Minibinder substitutions against a cyclase family protein from Halobacteria

The target is a cyclase family protein from Halobacteria, possibly a single domain of it: MTLYDLTRQVEDGMPTYPGDPEVRVTPHATADADGYRVTALELGTHAGTHVDAPSHVLEDGATLGEFDLDTFRFGARVVDVPNLGPRGVITPEAVPDAGVDLVLFHTGWDEHWGTDRYREHPYLSREAAERCARRGLAVGLDCFSPDPTPDPNAEVGGGGQEEDDHDRRNWAHGRRDDYSDYGAPAHRALLGAELLVFENLVGLGRLPERCTVSAFPLRVDADGAPARVVAETGTRGAE

The starting binder is: MTIEEAILAFRRFAKRHGRKKMKIRLRNPDGRGRKFVFVDENGREYVADTVEEFRELLARWLRENAR

All structures and outcomes here come from computation, and none has been measured by experiment.

The first variant makes I24M in the binder's first strand, N28A in a loop and V51A in its second helix, and its predicted interaction is weaker than that of the start. Neither design settles into a reliable position on the target, so contacts cannot explain the difference.

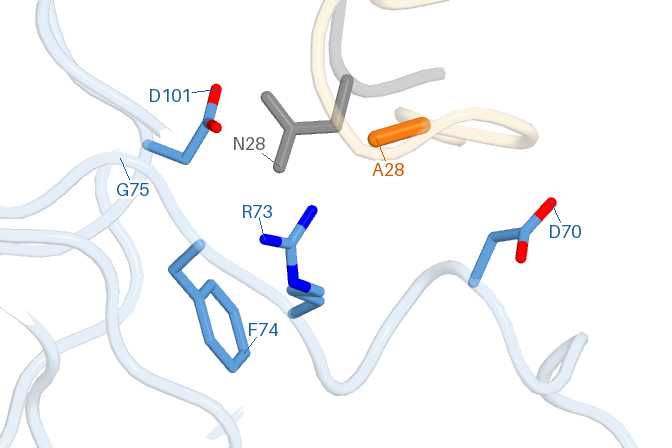
N28A near target D70, R73 and D101, with the old side chain gray, the new one orange and target residues blue. Dashes in these pictures mark polar contacts in a single prediction; the description keeps to bonds found in a majority of the models.

With E4D in the first helix and N28F in the loop, predicted affinity falls below that of the start. The placement is again too uncertain to interpret.

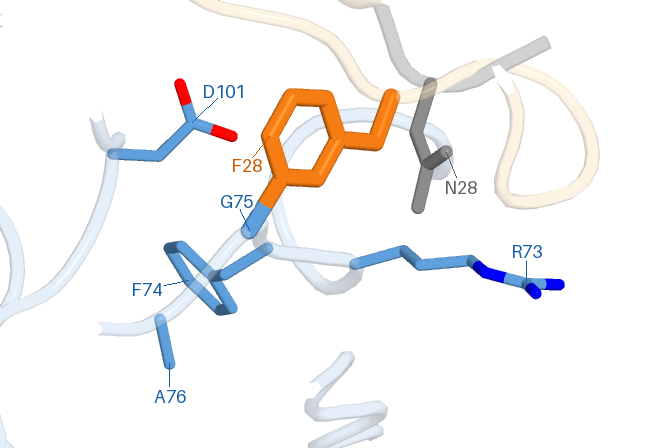
N28F near target R73, F74 and D101, with the old binder laid onto the new pose.

The variant with R25Y and F36Y, one in each strand, is predicted to bind less tightly than the start. It also lacks a dependable pose, and the starting sequence stays.

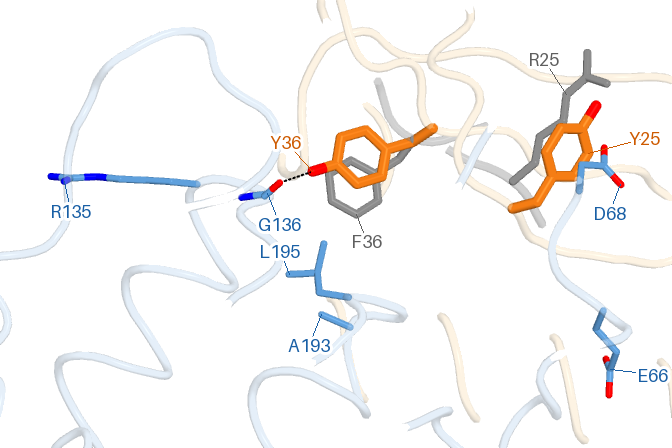
F36Y and R25Y near target E66, D68, G136 and L195.

If the binder acquires R25A and L26Q in the first strand and V51I in the second helix, the modelled complex is far more stable. A defined pose appears, in which binder Q26 hydrogen-bonds to the backbone of target E194, A25 grazes target D68, and I51 lightly meets the target around G136. Glutamine offers a bond that leucine's side chain cannot, which may help, though its share is not isolated. All three substitutions carry forward.

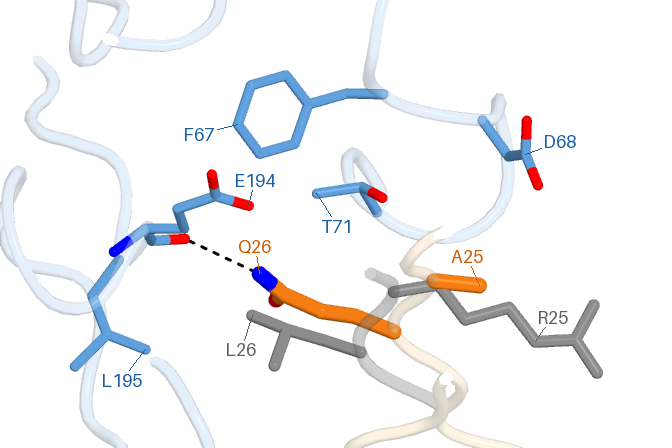
L26Q and R25A near target D68, T71, E194 and L195.

With I3T in the first helix and Q26H, predicted binding drops sharply from the best design so far. Binder I3 rests against target A193, whereas the smaller, polar T3 only brushes G192. H26 bonds to the target backbone at A193 instead of E194 and leans on L195. The pose shifts, and despite new contacts elsewhere, binder R34 loses its hold on target R73 and F74, which may account for some of the drop.

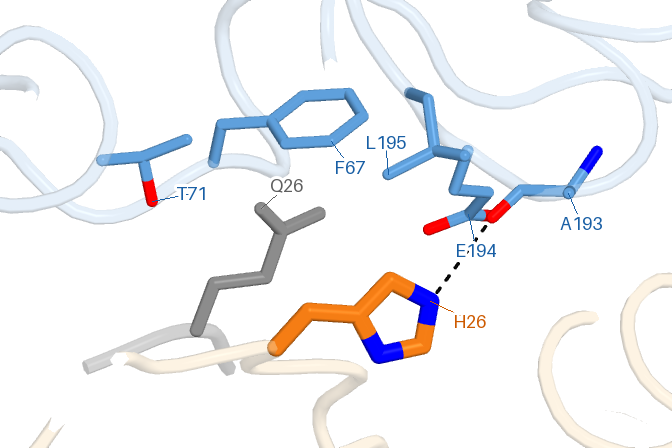
Q26H near target A193, E194 and L195.

The variant combining E4P in the first helix, D30P and E41Q in loops, and F36W in the second strand gains predicted strength over the best design so far. P4 keeps the contact with target G192 but gives up the glutamate's contact with L58 and salt bridge to R188. W36 lies against target G136 instead of L195, while positions 30 and 41 make no lasting contact before or after. The gain may be indirect, since binder K15 now pairs with target D60 and the backbone of binder N28 bonds to target D70. All four are kept.

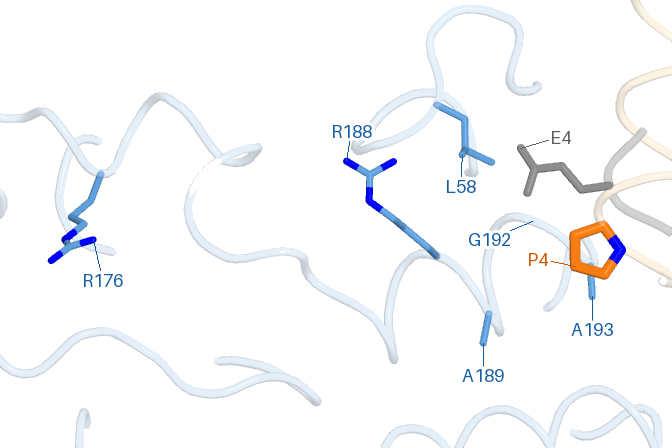
E4P near target L58, R188 and G192.

For I7F in the first helix with N28D, predicted affinity declines. F7 covers target A193 and E194 just as isoleucine does. D28 keeps the backbone bond to target D70, but loses asparagine's packing there and its bond to the R73 backbone. It also brings a negative charge close to target D101, making repulsion a plausible cause.

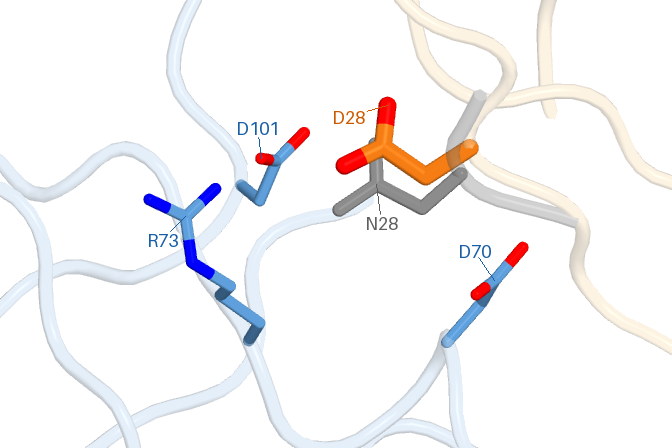
N28D near target D70, R73 and D101.

The variant with I3L, K15N, Q26L and the loop substitution R34V is predicted to bind far less tightly than the best design so far. No reliable pose remains. Previously, binder I3 meets target A193, K15 pairs with D60, Q26 bonds to the E194 backbone, and R34 bonds to the T71 and R73 backbones while pairing with D101. Leucine and valine cannot supply those polar side-chain bonds, though no single substitution can be blamed.

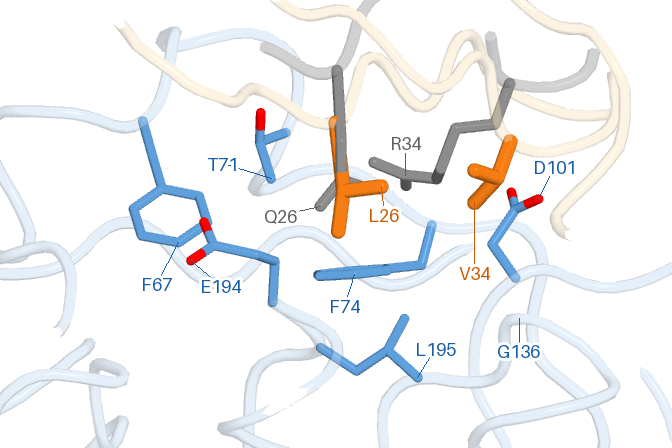
Q26L and R34V near target T71, F74, D101 and E194.

If the binder takes L8N in the first helix and I24T in the first strand, the complex is expected to be more stable. Position 8 only skims target D60 either way. Binder I24 makes slight contact with target E66 and E194, whereas T24 hydrogen-bonds to E194, and a hydroxyl plausibly suits this acidic patch better than a hydrocarbon. Binder R11 also gains a bond to the target's D60 backbone and contact with A62. Both substitutions carry forward.

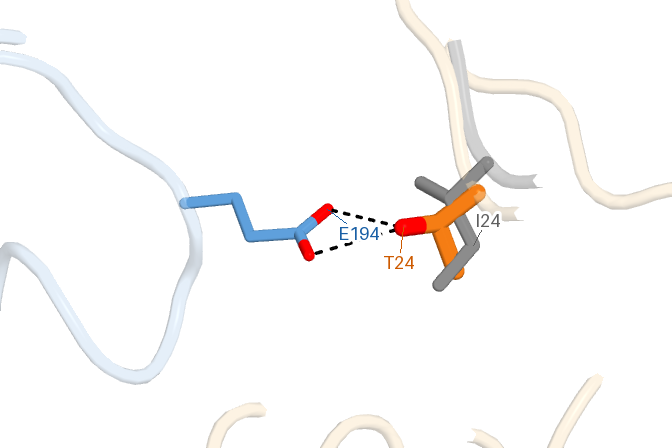
I24T beside target E194.

With P4F and I51A, one in each helix, predicted binding goes down. F4 reaches target L58 and keeps G192, but loses proline's contact with A193. Binder I51 fits against target G136 and L195, while the shorter alanine only grazes A133, R134 and G136. Binder W36 picks up L195, apparently without making up for the lost packing.

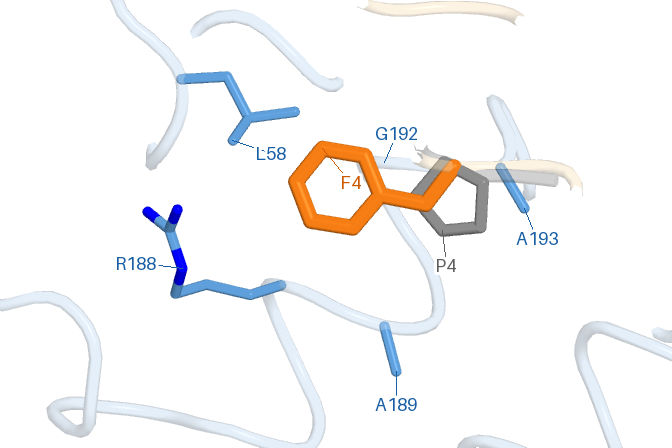
P4F near target L58, G192 and A193.

The variant pairing R11Y in the first helix with R34N loses much predicted strength against the best design so far. Its placement becomes uncertain. Binder R11 had formed salt bridges with target E66 and E194, and R34 with D101. Neither replacement is charged, which probably matters on such an acidic surface.

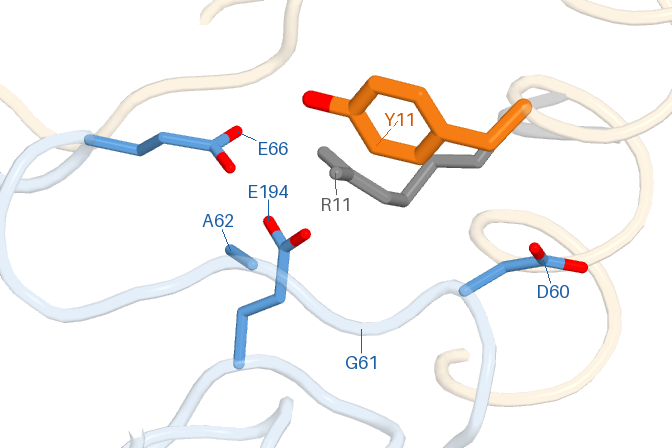
R11Y near target D60, E66 and E194, with the variant laid onto the earlier design's pose.

For I3L, R11H, R27K in the first strand and P29L in the loop, predicted affinity is much lower. L3 still meets target A193, K27 remains marginal at D70, and L29 loses proline's faint contact there. Binder N28 also stops packing against target D70. The clearest change is H11, which hydrogen-bonds to target E194 but loses both salt bridges and the contacts with D60 and A62. Histidine, shorter and mostly neutral, seems unable to span this site.

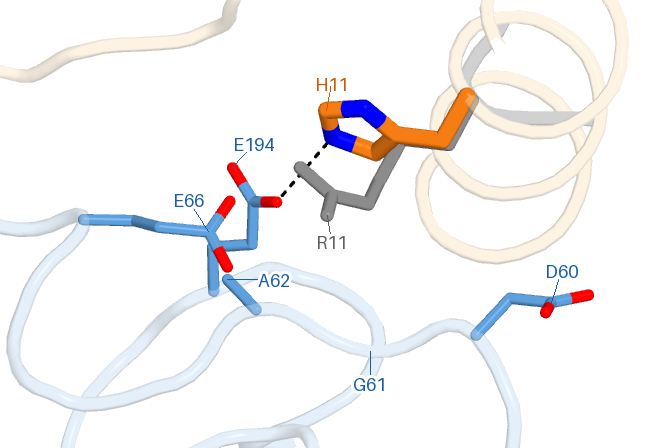
R11H near target D60, A62, E66 and E194.

The variant with R11N and K15I, both in the first helix, is predicted to bind far more weakly than the best design so far. N11 only brushes target D60 and E194, and I15 rests on D60 without lysine's salt bridge. Both remove positive charge facing target carboxylates, the likely source of the loss.

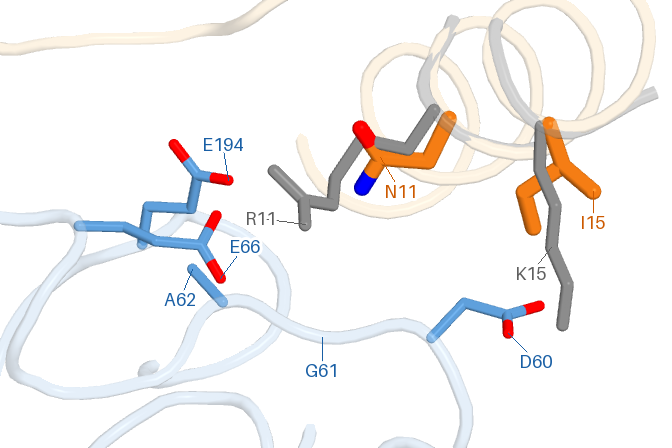
R11N and K15I near target D60, E66 and E194.

If the binder acquires R12K in the first helix and R27K, the modelled complex is about as stable as before. Position 12 loses its salt bridge with target D60, while position 27 trades a faint contact with D70 for a salt bridge with D68. The effects may cancel, and the substitutions are not kept.

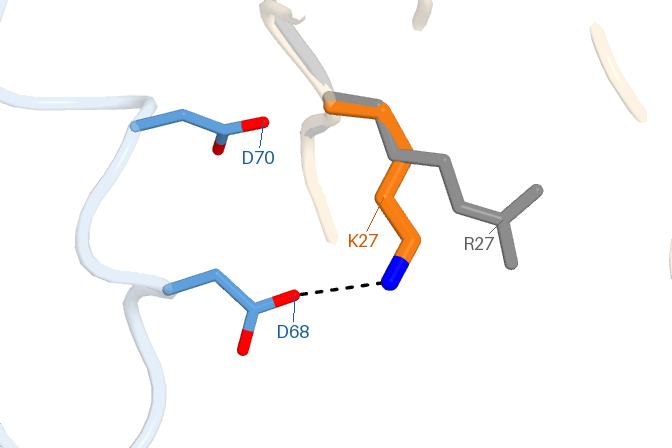
R27K near target D68 and D70.

With Q26A, R27F, N28S and R34Q, in the first strand and the loop after it, predicted binding falls steeply. The pose is no longer dependable. Binder R27 was peripheral, but Q26 bonded to target E194, N28 to D70 and R73, and R34 to T71, R73 and D101. Shortening these side chains together probably dismantles that network.

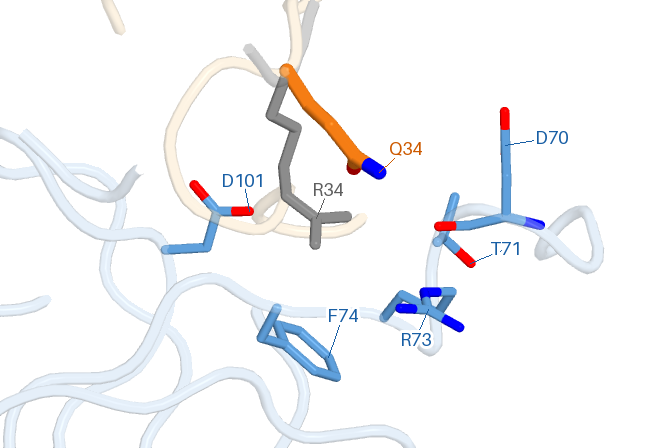
R34Q near target T71, R73, F74 and D101, with the variant laid onto the earlier design's pose.

The variant with P4N, R12Y, P29G and I51L makes a much weaker predicted interaction than the best design so far. It too has no trustworthy pose. The substitutions alter binder P4 against target G192 and A193, R12 paired with D60, P29 near D70, and I51 against G136 and L195. Replacing two prolines may also loosen the binder, but the cause is unresolved.

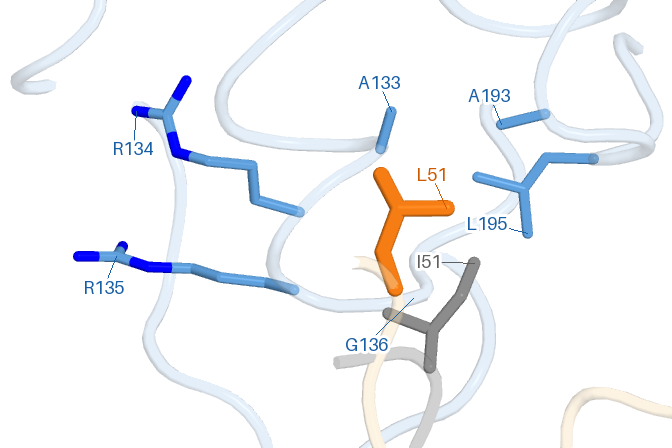
I51L near target G136, A193 and L195.

The best design overall carries E4P, L8N, I24T, R25A, L26Q, D30P, F36W, E41Q and V51I, and is predicted to bind far better than the start, with a well-defined interface: MTIPEAINAFRRFAKRHGRKKMKTAQRNPPGRGRKWVFVDQNGREYVADTIEEFRELLARWLRENAR

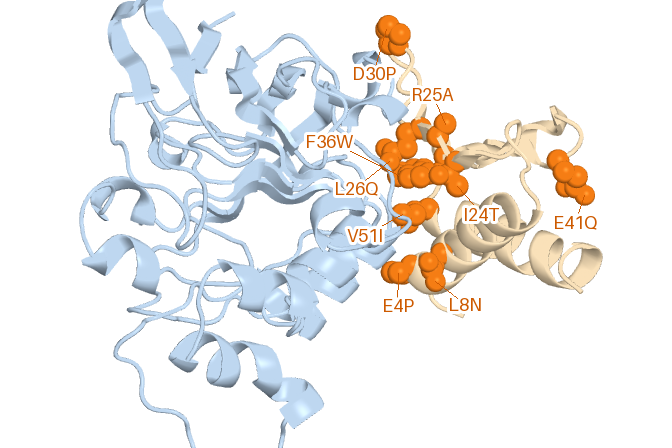
The final complex, with the target pale blue, the binder pale orange and side chains that differ from the start as orange spheres.

The predictions favor a binder that meets this target's acidic residues with long, positive side chains: R11 for target E66 and E194, R12 and K15 for D60, and R34 for D101. They also favor neutral hydrogen bonders, with binder T24 and Q26 at target E194, and N28 at the D70 and R73 backbones. Compact nonpolar residues complete the interface, with binder I3, P4 and I7 around target A193, and I51 against G136 and L195.

The predictions argue against replacing binder R11, Q26 or R34, since every variant that does so fares far worse. They also disfavor a negative charge at binder position 28, removing the charge at 15 and shrinking 51. Because every variant combines substitutions, each of these preferences remains an inference.